Redesigning a minibinder against the Avd protein

The binder covered a mostly helical surface of Avd, a diversity-generating retroelement protein from Chloroflexota, where exposed aromatic rings lay among charged side chains. The starting design was a minibinder of 65 residues that met this surface with two helices. Every structure and binding effect described here was inferred by computation, not observed.

Target sequence: MSESPIFVKTYDLIQWLLPRTLKFSREYRFALAVPIQNHAFALQRCLIEAARANEKRETAYHLRQADVELTLLRYKIRLSRDLRVLNFQGYEHAGRLIDEVGRLLGGWMKQRGVDDAKAS

Starting binder: NNREELVKELEKLEAELKEKKAKIFKEVMAAQKAGDEEAEAAAVKAFDVTEEQISEVKAQISRNQ

Computed backbone of the complex, before any changes:
Amino acid sequence: MSESPIFVKTYDLIQWLLPRTLKFSREYRFALAVPIQNHAFALQRCLIEAARANEKRETAYHLRQADVELTLLRYKIRLSRDLRVLNFQGYEHAGRLIDEVGRLLGGWMKQRGVDDAKAS
Amino acid sequence: NNREELVKELEKLEAELKEKKAKIFKEVMAAQKAGDEEAEAAAVKAFDVTEEQISEVKAQISRNQ
């Protein structure tokens, strides 16, 4: 079995976000660029830990943490648009990448009976 | 059953809202290209409202599965 789609899409998200956030103006580097990058990597870590977990409760915990990281990422992407650090085309594109990961995460959480705090 | 039919209707609505969002995105791009700040602001607001509607529909789908 090749890579699970959620890991492929999470990698695609990170691969887009890293170079784009490096273009953020210097004033927003630590307030937005670095936190966005950290959310994306934390999301990836949570998904990996969920896949490696041996027990349902541990899997559910990591999926919930992944959902939190994705939610925070979405908020900061929108804030970046509102502050004009990310143009509208970039905002829309980032939103599509986030939505794809969110859809796959939501499906995984539903399979495990984990409550999805926000369907996105 | 009734929940399955409701979910199907909600999924149809979600698809329609996503199509509407795509059209509004094009309106934002056109307004930006034209330098029309009032049209841009209106289109961005409509885009955000549509995003909120999609999020609510997704939440309702989740609650009925």

Each round made a single swap in the current lead, the best design up to that point, and compared the two.

The first round swapped phenylalanine 25 to tryptophan. From the binder's first helix, the phenylalanine had rested against the target's Phe88, Gln89 and Glu92. The swap shifted predicted binding sharply for the worse and was dropped. No reliable bound arrangement emerged, perhaps because the larger double ring did not fit the space.

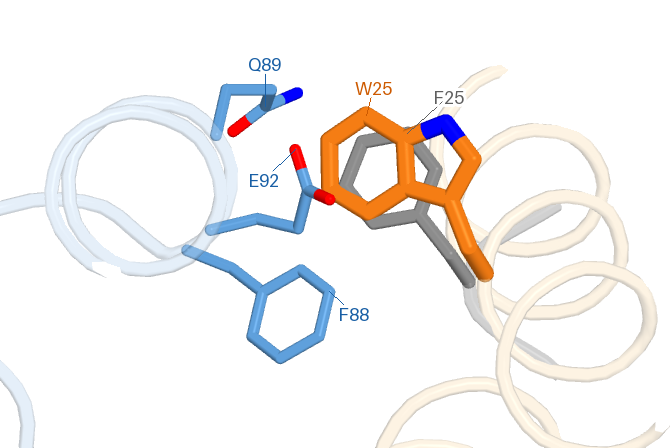
Phenylalanine 25 to tryptophan beside the target's Phe88, Gln89 and Glu92, with the old side chain gray, the new one orange and target residues blue. Each close-up shows one of several predicted models, with close polar atoms joined by dashes; the discussion ignores those that don't recur across predictions.

Next came lysine 58 to phenylalanine, in the second helix. The lysine had touched the target's last residues, Ala119 and Ser120, and hydrogen bonded to the Ser120 backbone. The variant was predicted to bind more tightly and became the current lead. The ring lay against the target's Arg103, which also gained a salt bridge with binder Glu14 and a like-charged neighbor in binder Lys18, while binder Gln65 lost its hydrogen bond to the target's Lys110. An aromatic face pairs well with arginine and probably offered a steadier hold than a chain end.

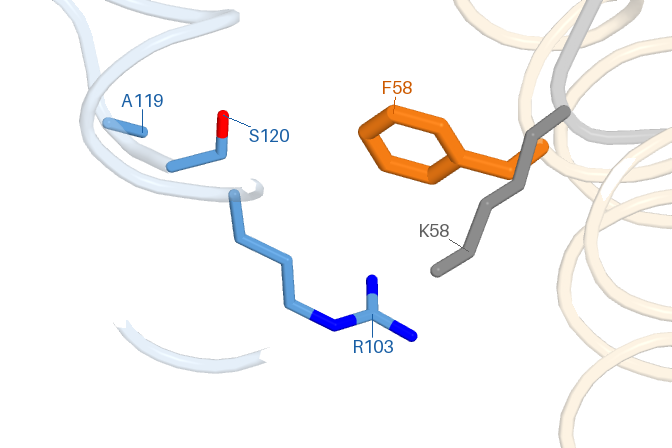
Lysine 58 to phenylalanine, with the target's Arg103, Ala119 and Ser120.

The third round changed serine 55 to methionine, at a second-helix position with no lasting target contact. Predicted binding regressed from the current lead, and the serine stayed. The methionine reached the target's Arg74, but that contact evidently did not pay for fitting a long side chain into these surroundings.

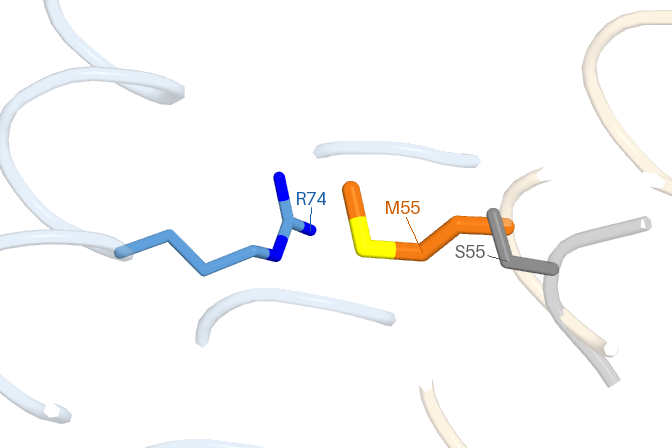
Serine 55 to methionine, with the target's Arg74.

Serine 62 to phenylalanine altered a residue near the binder's end whose backbone hydrogen bonded to the target's Lys110. So edited, the binder was expected to hold about as strongly, and the swap was not kept. The backbone bond survived and the ring leaned on the target's Gly106 and Lys110. Extra contact at this edge seemed to be worth little.

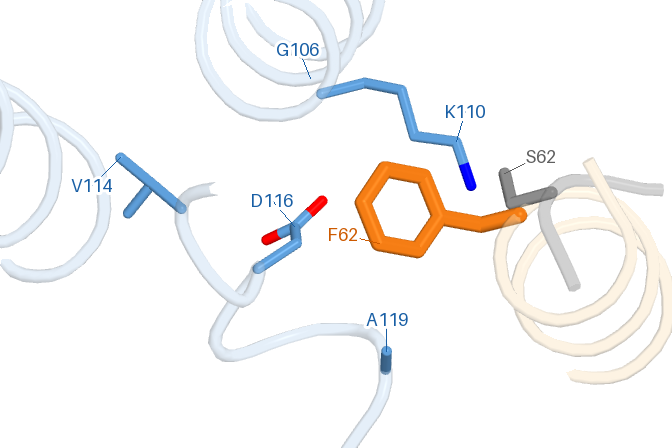
Serine 62 to phenylalanine, with the target's Gly106, Lys110, Val114, Asp116 and Ala119.

Aspartate 48 to leucine followed. In the middle of the second helix, the aspartate had formed salt bridges with the target's Arg78 and Arg81. Predicted binding was far weaker, and the aspartate was retained. The variant could not be docked with confidence, probably because leucine left both positive charges without their partner.

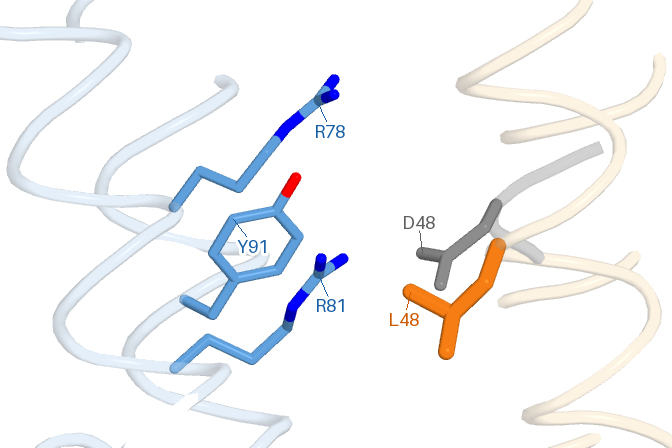
Aspartate 48 to leucine, with the target's Arg78, Arg81 and Tyr91.

Round six tried phenylalanine 25 to leucine, replacing the ring that met the target's Phe88, Gln89 and Glu92. This moved predicted binding strongly in the unfavorable direction and was discarded. Leucine still touched Phe88 and Glu92 but missed Gln89, and binder Gln65 lost a backbone hydrogen bond to the target's Lys110. Being hydrophobic was apparently not enough without the ring's shape.

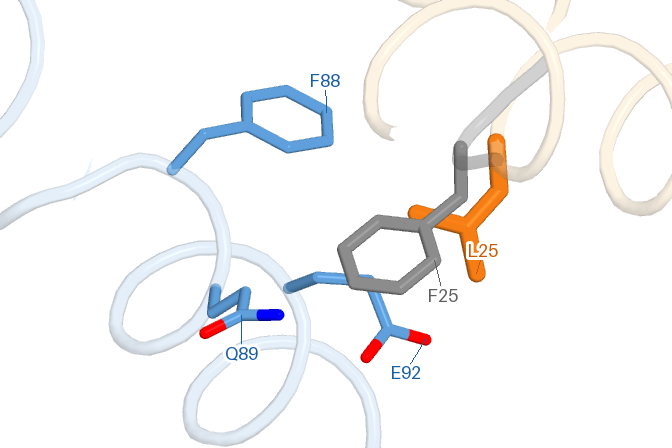
Phenylalanine 25 to leucine, with the target's Phe88, Gln89 and Glu92.

Valine 28 to leucine lengthened a first-helix side chain that sat against the target's Phe88. The modelled complex was much looser, leaving the current lead in place. Leucine kept that contact, but the binder shifted, and its Glu14, Lys18 and Phe58 all moved away from the target's Arg103. One extra carbon in a snug spot may have levered the distant end out of position.

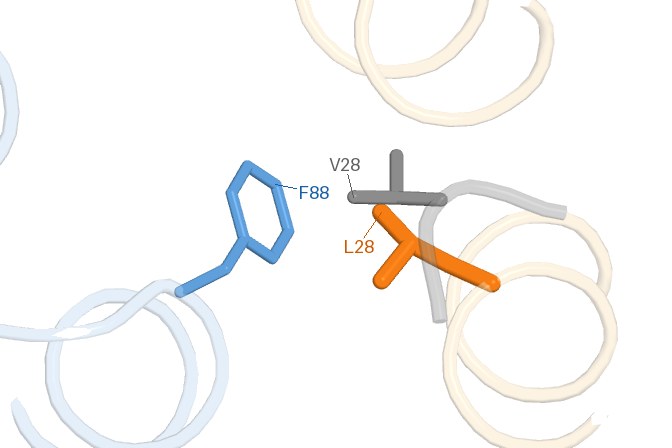
Valine 28 to leucine, with the target's Phe88.

Alanine 15 to glutamate added a charge at a first-helix position with no steady hold on the target. Predicted binding was essentially unchanged, so the alanine remained. The glutamate found no target partner either, which likely explained the indifference.

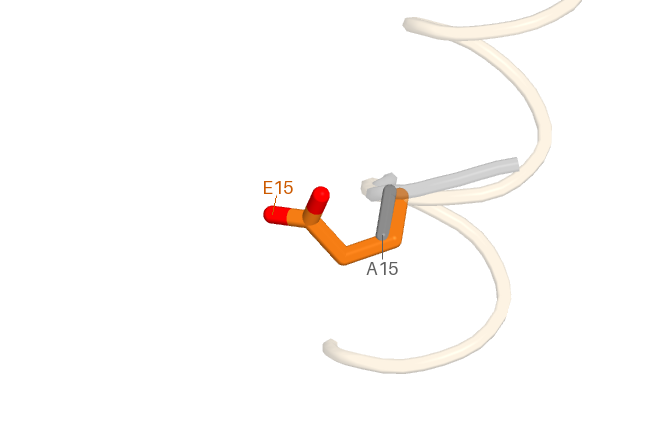
Alanine 15 to glutamate, with no target residue near enough to draw.

Phenylalanine 25 to serine put a small polar group where the ring had met the target's Phe88, Gln89 and Glu92. This binder was expected to hold less strongly and was set aside. Serine hydrogen bonded to Glu92, and binder Met29 touched Gln89. However, binder Phe47 lost Glu92, and binder Glu14 and Lys18 parted from the target's Arg103. The new bond may have softened the loss, which was smaller than with leucine or tryptophan, but phenylalanine seemed the best fit.

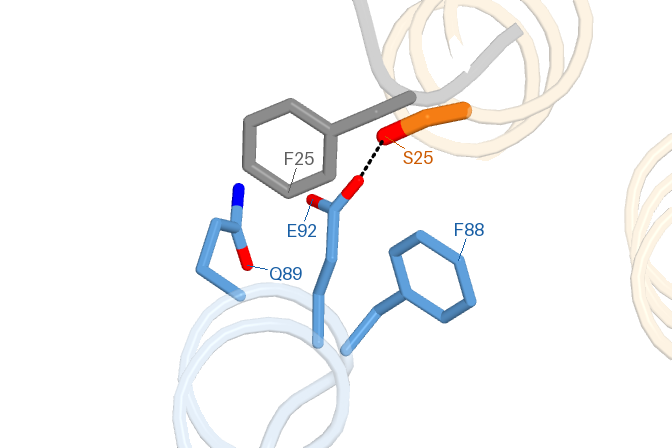
Phenylalanine 25 to serine, with the target's Phe88, Gln89 and Glu92.

Round ten swapped phenylalanine 47 to glutamine. This second-helix ring had nestled against the target's Phe88, Tyr91 and Glu92. Computed binding was much weaker, and the swap was rejected. No dependable complex was found, suggesting that a flexible polar side chain could not replace a ring among the target's aromatics.

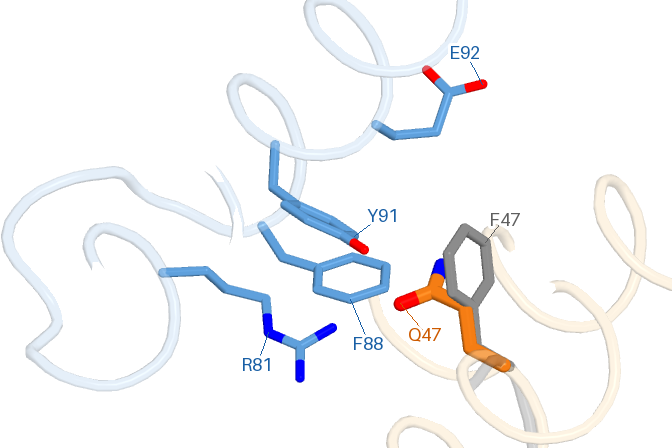
Phenylalanine 47 to glutamine, laid onto the earlier design's pose, with the target's Arg81, Phe88, Tyr91 and Glu92.

Phenylalanine 58 to leucine replaced the ring lying on the target's Arg103. The swap shifted predicted binding unfavorably, so the phenylalanine stayed. Leucine made no consistent target contact, presumably lacking the reach and flat face that suited the arginine.

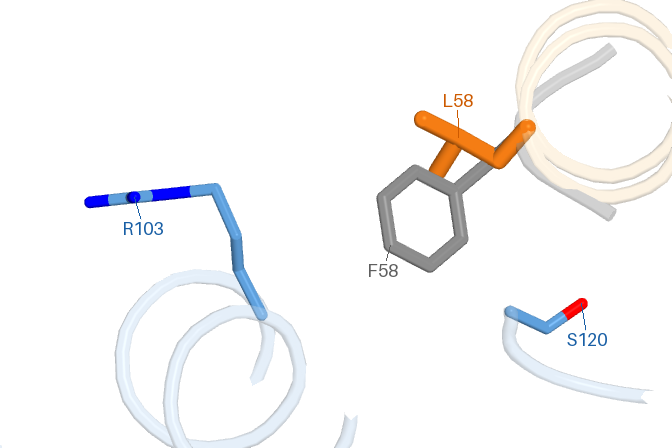
Phenylalanine 58 to leucine, with the target's Arg103 and Ser120.

Glutamate 51 to alanine trimmed a second-helix residue that had hydrogen bonded to the target's Tyr91. The variant was predicted to be tighter and took over as the current lead. Alanine had no steady target contact, and binder Glu14 and Lys18 moved away from the target's Arg103. These contacts did not explain the gain, though alanine favors helices, and holding a charged glutamate at the interface may have cost more than its bond returned.

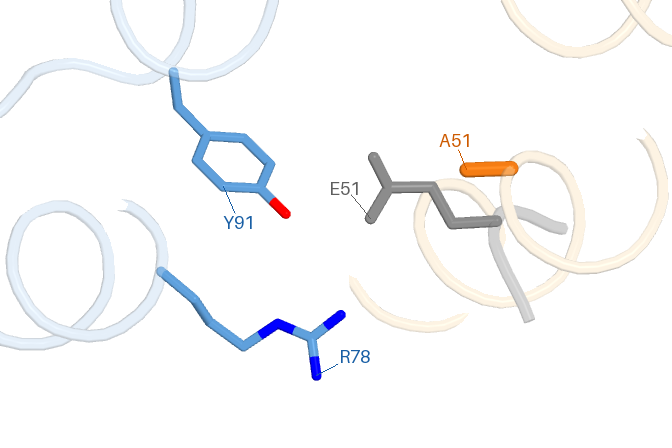
Glutamate 51 to alanine, with the target's Arg78 and Tyr91.

Alanine 15 to glutamate was then tried in the new lead, where the alanine still made no regular target contact. Predicted binding showed no real change, and the swap was left out. The glutamate again engaged nothing on the target, consistent with a position outside the interface.

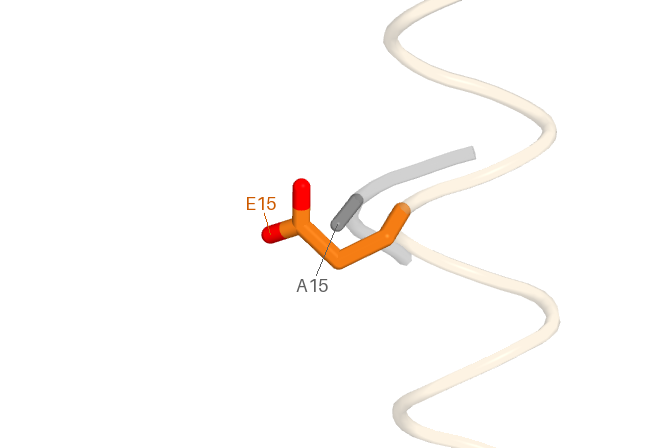
Alanine 15 to glutamate, with no target residue within drawing range.

Phenylalanine 58 to leucine also returned, again replacing the ring on the target's Arg103. The edited binder was expected to hold far less strongly and was abandoned. This time leucine did touch Arg103. Binder Met29 reached the target's Gln89, and binder Ser62 traded its hydrogen bond to the target's Lys110 for one to the Gly106 backbone. Mere contact with the arginine apparently could not substitute for an aromatic face.

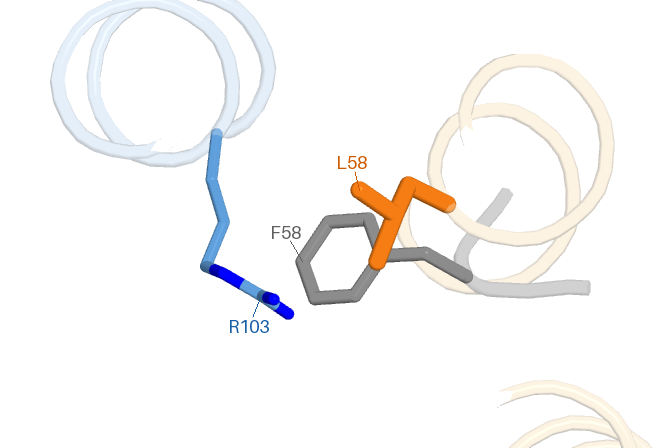
Phenylalanine 58 to leucine, with the target's Arg103.

Serine 55 to methionine was revisited with Ala51 now one helical turn away, and with the serine still lacking a stable target contact. Predicted binding improved, making this the current lead. The methionine now stretched across the target's Asp99, Gly102 and Arg103, where glycine's missing side chain leaves room for close packing. Binder Val44 gained contact with the target's Arg81, and binder Asp48 and Glu52 formed salt bridges with the target's Arg78. Only position 51 differed from the earlier attempt, so removing that glutamate probably let the methionine settle into a better site.

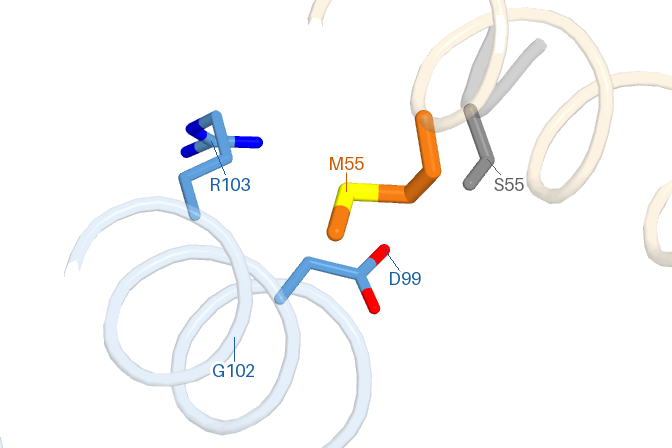
Serine 55 to methionine, with the target's Asp99, Gly102 and Arg103.

Valine 28 to leucine was tested in this lead too, where the valine still touched the target's Phe88. It pushed predicted binding steeply downward and was not adopted. Leucine stayed on Phe88, but the binder moved again. Its Glu40, Val44 and Phe47 lost the target's Arg84, Arg81 and Tyr91, respectively, while its Gln65 gained a backbone hydrogen bond to the target's Lys110. Crowding was again the likely cause.

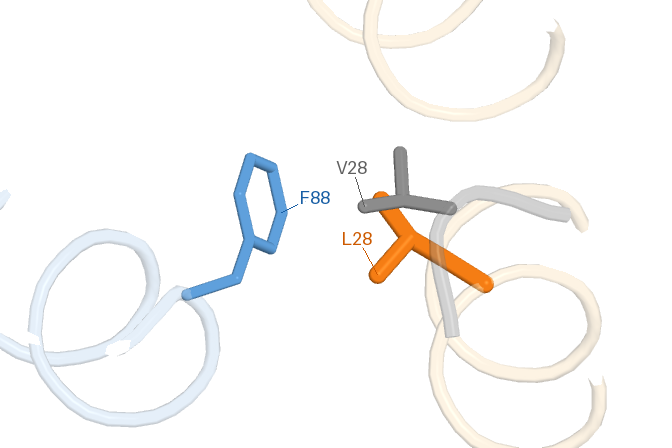
Valine 28 to leucine, with the target's Phe88.

The best design overall carried lysine 58 to phenylalanine, glutamate 51 to alanine and serine 55 to methionine. It was predicted to bind far better than the starting design, with a confidently modelled interface.

Final binder: NNREELVKELEKLEAELKEKKAKIFKEVMAAQKAGDEEAEAAAVKAFDVTAEQIMEVFAQISRNQ

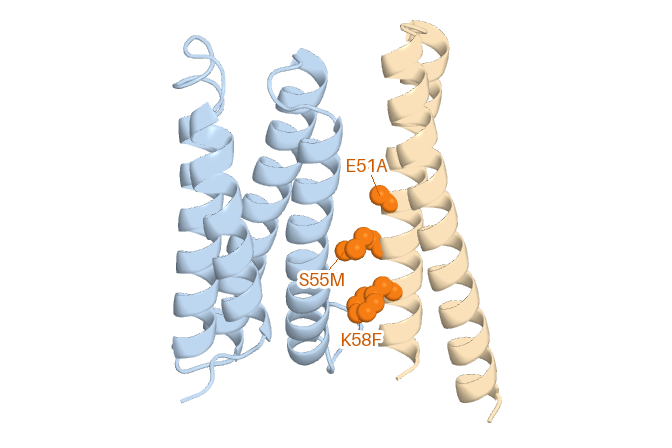
The whole final complex, with the target pale blue, the binder pale orange and the side chains that differ from the start as orange spheres.

Taken together, the predictions favored a close hydrophobic fit around the target's Phe88 and Tyr91, supplied by binder Phe25, Phe47 and the compact Val28. Binder Met29 and Val44 also lined this patch but were never varied. Beside it, the target's arginines called for acidic partners, notably binder Asp48, which bridged Arg78 and Arg81 and finally hydrogen bonded to Tyr91. Binder Glu40 and Glu52 added untested salt bridges to Arg84 and Arg78. Farther along, the target's Arg103 suited an aromatic ring at binder position 58, and the surface around Gly102 suited methionine at 55 once position 51 was alanine. The predictions argued against resizing Phe25, enlarging Val28, removing the charge at 48 or giving up the rings at 47 and 58, while the swaps at binder positions 15 and 62 made little difference.